# A nanobody against a Flavobacterium plasmid stabilization protein

Here is the target, a plasmid stabilization protein from Flavobacterium: MVGKIKIIFTPQVIDFLDNLVQILYKEEYFGFIESAEDYVIKIYYVIPDIIKLGIHKKTLQSLKYLGSNYIFYKSNKRTIWYIFFEKKNHNYLITSILNNHCEEAKDL

And here is the starting nanobody: QLQLVESGGGLVQAGGSLRLSCTASGSNYNMGWFRQGPGKEREFVAYILWFNDDTYYADSVKGRFTISRDNAKNTLYLQMNSLKSEDTAVYYCAAAEFRLNSEFVWGKGTRVTVSS

Structure prediction before any mutation:
């Protein structure tokens, strides 16, 4: 049955997302910090939905250090976020997040 | 308590088109379509995010099916073109609140039969 899952974020991913708010604001992607916060919270909240669709892909061997599986989330016309995870039964550990502007993402 | 009511199912010949609708009793839900064919497990078809209308499709339907919605009517659509016999299934509307650990709420389903 599609439905109940448990999502766990590693401390490293939590720290990345928290720092992302400041980076997006400081680098003037958003004029208000609340807008950067809203952008980042959408990344958090979309993950369970996309995982529940069952459309994750296996990570390329060269990138498996990020996580064995990944999903993608297109946040706007220019940015795709890749969310890497390990799956055991109904438990999903989110291990890495990067976007399509990273060198690692060129083969995704 | 969110309620989902599907409609638009029916019998259609291969190569034909059909549009499914799903009316929700509330707003601000990510929504999508799943289907269950004879003797098969329920599988993902298409999904749309409420806040930016970003869409996701199963590989088997890309280019043939289009998900959309009318927020004023709280109605989700699935336009199904170039239908194939393997598209025969009961189609279920699904919705999830936009929050961590939300579970899908399901409609009762609408049957689509594609004849040769």
């Amino acid at each position: 049955m599609v439905g109940k899952i448990k999502i766990i974020f590693t401390p490293q991913v939590i720290d990345f997302l928290d720092n992302l708010v400041q980076i997006l604001y400081k680098e003037e992607y958003f004029g208000f910090i609340e807008s950067a916060e809203d952008y980042v919270i959408k990344i958090y909240y979309v993950i369970p939905d996309i995982i529940k669709l069952g459309i994750h892909k296996k990570t390329l061997q060269s990138l498996k250090y990020l996580g064995s599986n990944y999903i993608f989330y297109k946040s706007n016309k220019r940015t795709i976020w890749y969310i890497f995870f390990e799956k055991k039964n109904h438990n999903y550990l989110i291990t890495s997040i990067l976007n399509n502007h990273c060198e690692e993402a060129k083969d995704l | 308590q969110l309620q989902l009511v599907e409609s638009g199912g029916g019998l259609v010949q291969a190569g034909g088109s059909l549009r499914l609708s799903c009316t929700a009793s509330g707003s601000n839900y990510n929504m999508g379509w799943f289907r269950q064919g004879p003797g098969k497990e329920r599988e993902f078809v298409a999904y749309i995010l409420w806040f930016n209308d970003d869409t996701y499709y199963a590989d088997s339907v890309k280019g043939r099916f289009t998900i959309s919605r009318d927020n004023a009517k709280n109605t989700l659509y699935l336009q199904m073109n170039s239908l194939k016999s393997e598209d025969t299934a009961v189609y279920y509307c699904a919705a999830a609140e936009f929050r961590l650990n939300s579970e899908f709420v399901w409609g009762k389903g609408t049957r689509v039969t594609v004849s040769s």

The site combined a helical stretch of the target, from I41 to L53, with a strand from F72 to N76 and nearby loop residues. The binder's CDR2 region reached across helix and strand, while CDR3 lay along the helix. Numbering is sequential along each chain and follows no antibody scheme. Every structure and outcome here was computed, and none was checked by experiment.

## The CDR2 side

The first candidate was Y56F, and the model's output was severely impaired binding. Binder Y56, just past CDR2, had rested against target I50, L53, I55 and F72. Without its hydroxyl, the nanobody could not be placed reliably, which those packing contacts alone did not explain. The starting design remained the incumbent, the best so far.

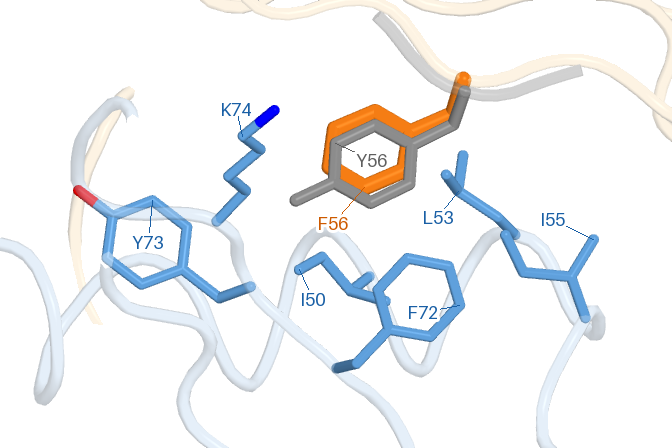
Y56F, with the old side chain gray, the new one orange, and target residues including I50, L53, I55 and F72 blue. Dashes in these pictures mark polar contacts in a single prediction; the text counts only contacts that most of the models share.

What Y56R did to predicted binding, relative to the incumbent, was reduce it. Arginine kept the same neighbours and hydrogen-bonded to the target's F72 backbone, while binder F98 lost target V46. A flexible, charged chain probably suited this hydrophobic patch less than a ring did.

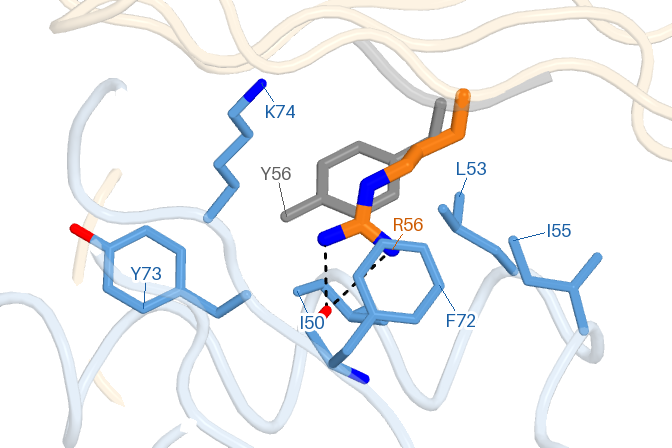
Y56R beside target I50, L53, I55 and F72.

Benchmarked against the incumbent, F51L with A96E ranked far lower for predicted binding. Binder F51 had leaned on target K42 and Y73, and A96, in CDR3, had grazed target D49. No dependable pose emerged. Either losing the ring or bringing an acid near D49 could have been responsible.

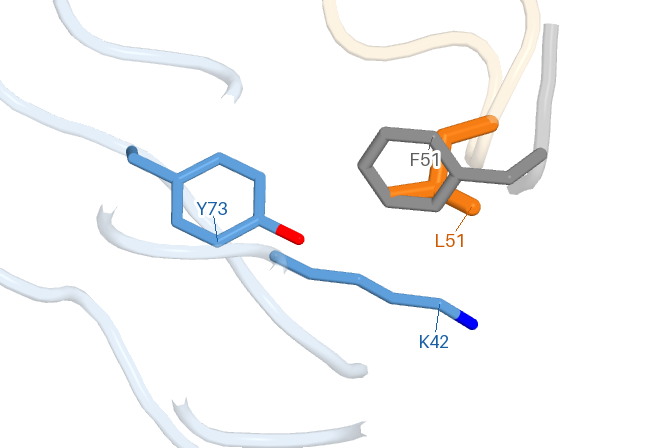
F51L beside target K42 and Y73.

What D54E and Y56E did together, basically, was cut predicted binding sharply. Binder D54 had only brushed target K74, whereas Y56 had covered the hydrophobic patch. The pose became uncertain, plausibly because a carboxylate is costly to bury there, though neither change was tested alone.

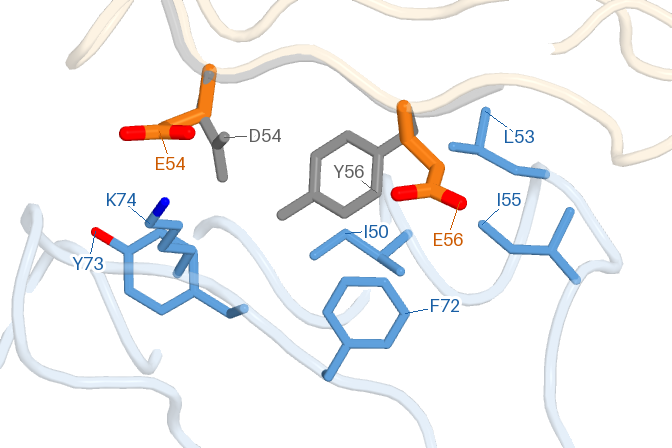
D54E and Y56E laid onto the earlier design's pose, near target I50, L53, F72 and K74.

## CDR3 and the edge of the strand

In comparison to the incumbent, the binder carrying F98P showed about the same predicted affinity. In CDR3, F98 had lain against target K42, Y45 and V46; proline hardly reached Y45. Binder L100 lost its packing and E103 its salt bridge, but R99 picked up target Y45, and N101 reached target I5 and P48. The loop apparently compensated, and the change was not kept.

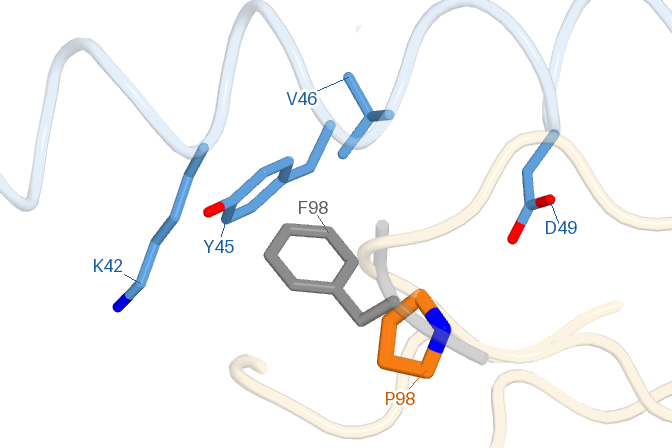
F98P beside target K42, Y45, V46 and D49.

For D54S with E103D, the model's output was greatly improved binding. Binder S54 hydrogen-bonded to the backbone of target K74, which aspartate had merely skimmed, and binder N52 joined it. The shorter D103 gave up the salt bridge to target K4 and just grazed K52. Closer pairing with the strand seemed the likelier cause, but neither change was isolated. Both were carried forward in the new incumbent.

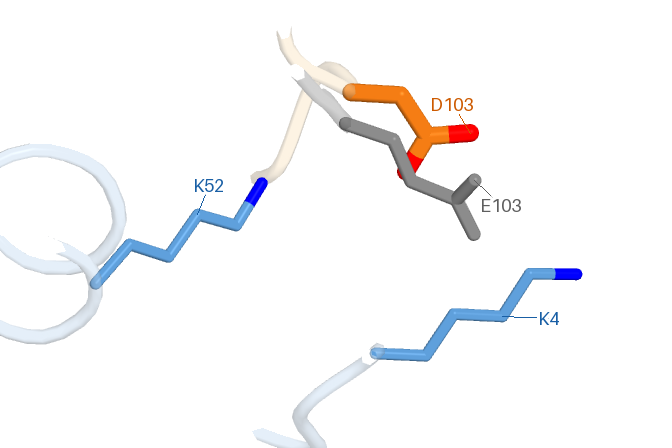
E103D beside target K4 and K52.

## The aromatic residues between helix and strand

What F51W did to predicted binding was improve it. Like the incumbent's phenylalanine, tryptophan sat against target K42, V46 and Y73, but it added a hydrogen bond to Y73, and binder L49 regained target V46. An indole offers both a broad face and an NH donor, which probably explained the gain. This candidate became the incumbent.

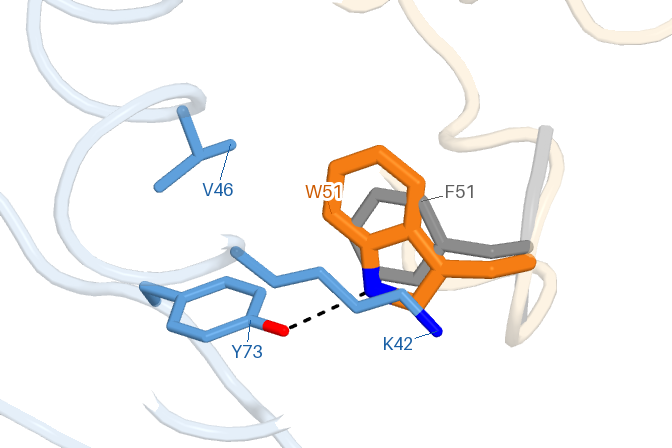
F51W beside target K42, V46 and Y73.

Set against that incumbent, S54Y with Y56F ranked lower for predicted binding. Binder position 54 traded its hydrogen bond to the target's K74 backbone for packing. Y56 had by now acquired a bond to the target's F72 backbone, and phenylalanine lost F72 altogether. Binder N52 also released target S75. New CDR3 contacts with target I7 and F9 apparently could not offset the looser hold on the strand.

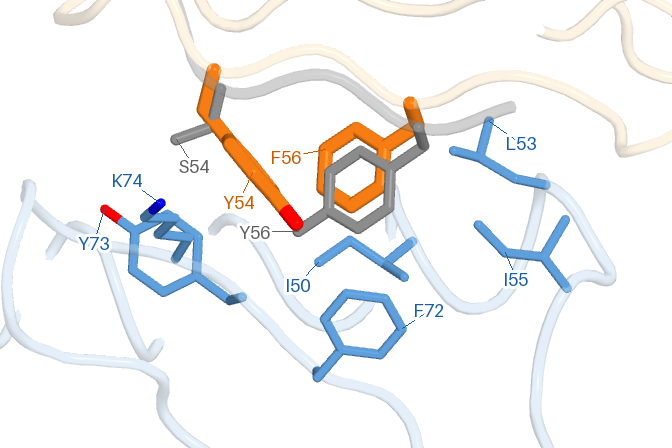
S54Y and Y56F near target I50, L53, F72 and K74.

What Y47R did, basically, was reduce predicted binding drastically. Binder Y47, at the start of CDR2, had hydrogen-bonded to target D49 while nestling against D49, I50 and L53. Arginine might seem a natural partner for aspartate, yet no credible pose resulted, suggesting that the ring's fit mattered more than opposite charge.

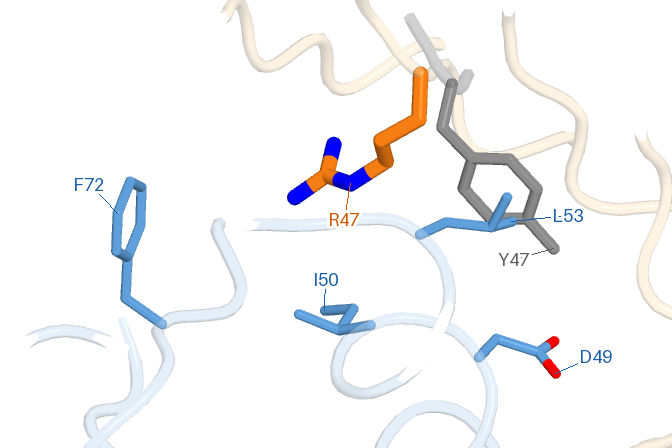
Y47R beside target D49, I50, L53 and F72.

## Along the helix

Compared with the incumbent, the binder carrying F98D and N101Q showed essentially no change in expected affinity. Binder position 98 let go of target K42 and Y45. Position 101 exchanged target I5, P48 and K52 for packing and a backbone hydrogen bond at I7, while binder F104 gained target L53. CDR3 again seemed to find alternatives, and the incumbent stayed.

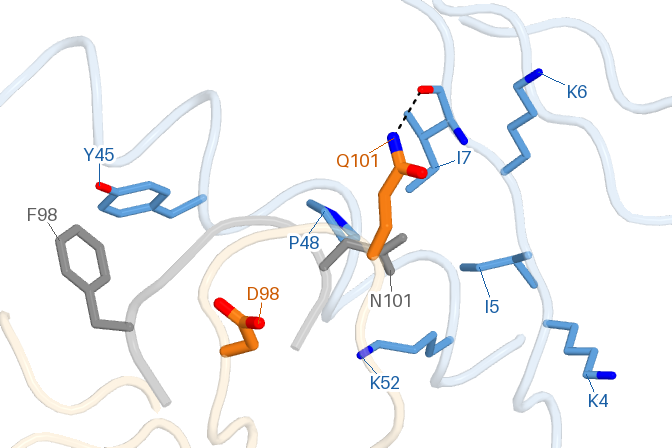
F98D and N101Q near target I5, I7, Y45, P48 and K52.

The model's verdict on W51E was heavily impaired binding. Glutamate formed a salt bridge with target K42 but abandoned V46 and Y73. Binder F98 and L100 also lost target Y45, and binder F34 lost target L53. A charge pair appeared to be poor payment for the indole's packing.

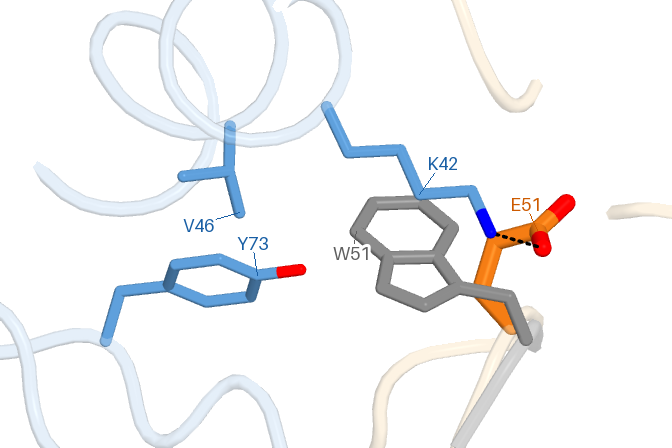
W51E beside target K42, V46 and Y73.

What W51D with N101Y did to predicted binding, relative to the incumbent, was lower it steeply. Binder D51 had only a salt bridge to target K42. Y101 still touched target P48 but lacked asparagine's hydrogen bonds to K52 and the I5 backbone, and binder F98 and L100 lost helix contacts. Either loop could have contributed to the drop.

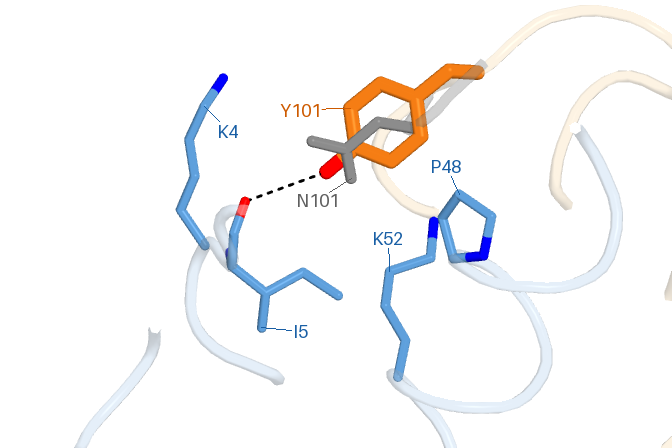
N101Y beside target K4, I5, P48 and K52.

Benchmarked against the incumbent, S54T with F98W ranked about equally for predicted binding. Threonine, another small hydroxyl residue, preserved the bond to the target's K74 backbone. Tryptophan met target K42 and Y45 just as phenylalanine had, while binder R99 gained Y45 and L100 left the helix. The extra bulk brought no evident benefit, and neither change was kept.

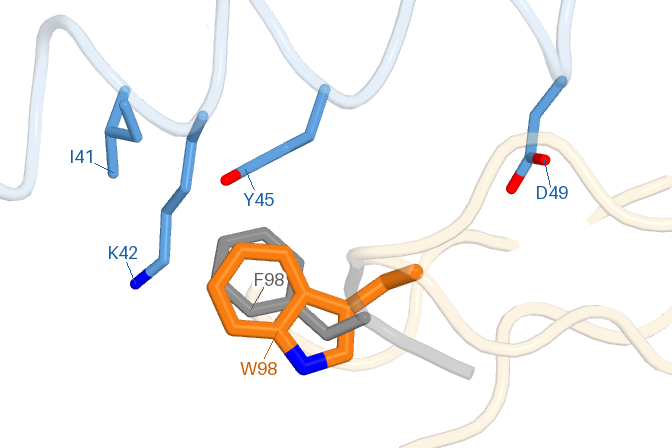
F98W beside target I41, K42, Y45 and D49.

## Where CDR2 meets the strand

What N52D and Y56V did, basically, was weaken modelled binding greatly. Binder N52 had hydrogen-bonded to the backbone of target K74 and S75. Aspartate, lacking the amide donor, lost those bonds, and binder S54 lost its own. Valine reached only L53 of the target's hydrophobic patch. Both losses plausibly mattered.

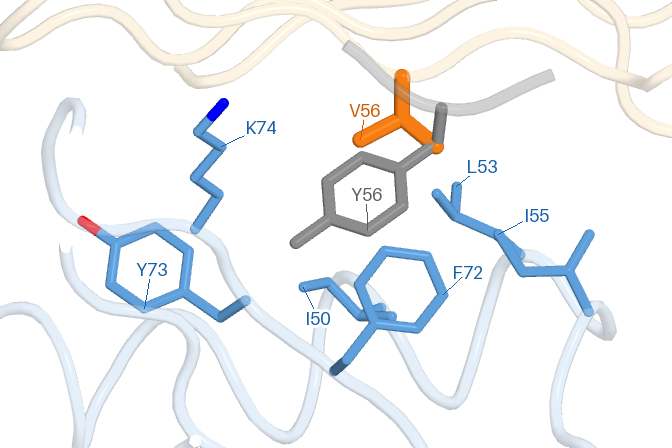
Y56V beside target I50, L53, I55 and F72.

Next to the incumbent, the binder carrying W51S showed a loss of predicted affinity. Serine scarcely reached target K42 and Y73, presumably being too small to fill the indole's place. Binder L100 also left the helix as R99 met it, and binder K62 came near the like-charged target K57.

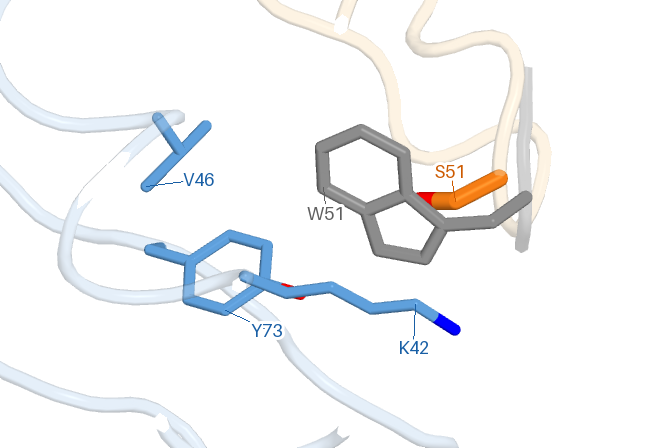
W51S beside target K42, V46 and Y73.

For W51D alone, the model returned impaired binding. Aspartate paired with target K42 but gave up the indole's packing and its hydrogen bond to Y73. No other contacts shifted, which pointed to the ring itself. The drop was milder than with N101Y included, suggesting that N101Y had added harm in that pairing.

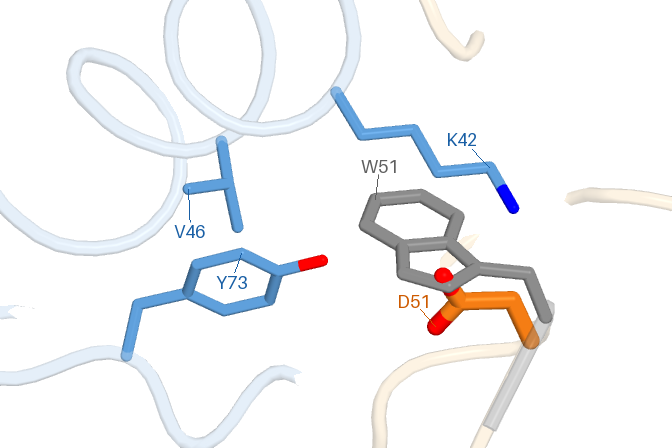
W51D beside target K42, V46 and Y73.

What N52Y with L100E did to predicted binding was reduce it. Binder Y52 spread over target K74, S75 and N76 and bonded to the K77 backbone, replacing asparagine's bonds to the strand. Binder L100 had covered target Y45 and P48, whereas glutamate found no lasting partner. Either change might have caused the loss, and the incumbent stood.

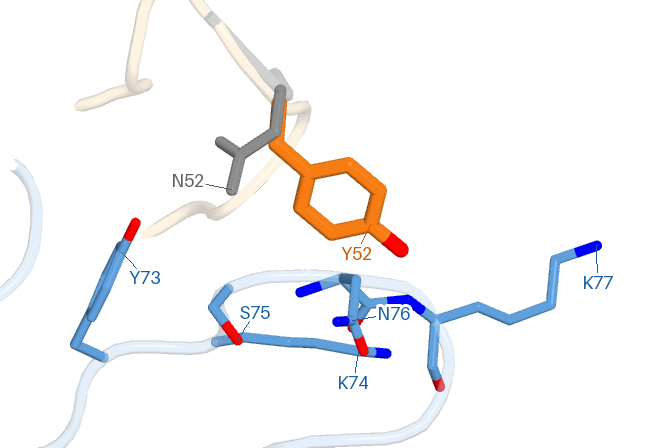
N52Y beside target K74, S75, N76 and K77.

## The whole interface

The best design carried F51W, D54S and E103D. It ranked far above the start for predicted binding, with a confidently modelled interface.

Here is its sequence: QLQLVESGGGLVQAGGSLRLSCTASGSNYNMGWFRQGPGKEREFVAYILWWNDSTYYADSVKGRFTISRDNAKNTLYLQMNSLKSEDTAVYYCAAAEFRLNSDFVWGKGTRVTVSS

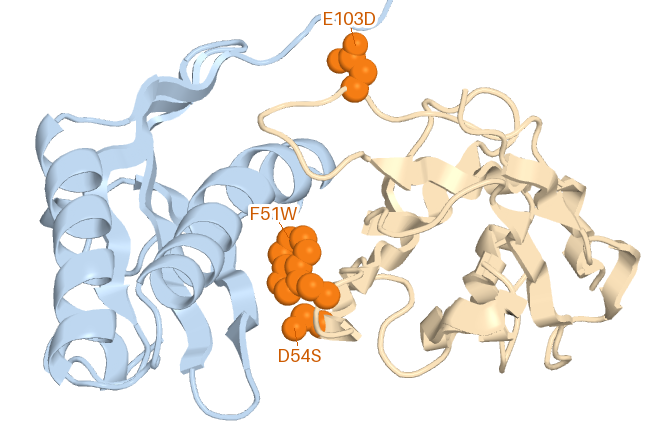
The final complex, with the target pale blue, the binder pale orange, and the side chains changed by F51W, D54S and E103D as orange spheres.

So what did this target want? The predictions favored aromatic residues in and around the binder's CDR2: tryptophan at 51 against target K42, V46 and Y73, tyrosine at 47 against D49, I50 and L53, and tyrosine at 56 on the hydrophobic patch beside F72. Each combined ring packing with a hydrogen bond. They also favored compact, neutral hydrogen-bonding side chains along the target's K74 and S75 backbone, with asparagine at binder position 52 and serine, or perhaps threonine, at 54.

Binder position 98 tolerated very different side chains, and the salt bridge from 103 appeared dispensable. Evidence for keeping L100 and N101 was weaker, since they changed only in pairs. What the predictions disfavored was removing the hydroxyl at 56, shrinking 51, or trading the rings at 47, 51 and 56 for charges, even when the target offered an opposite charge close by.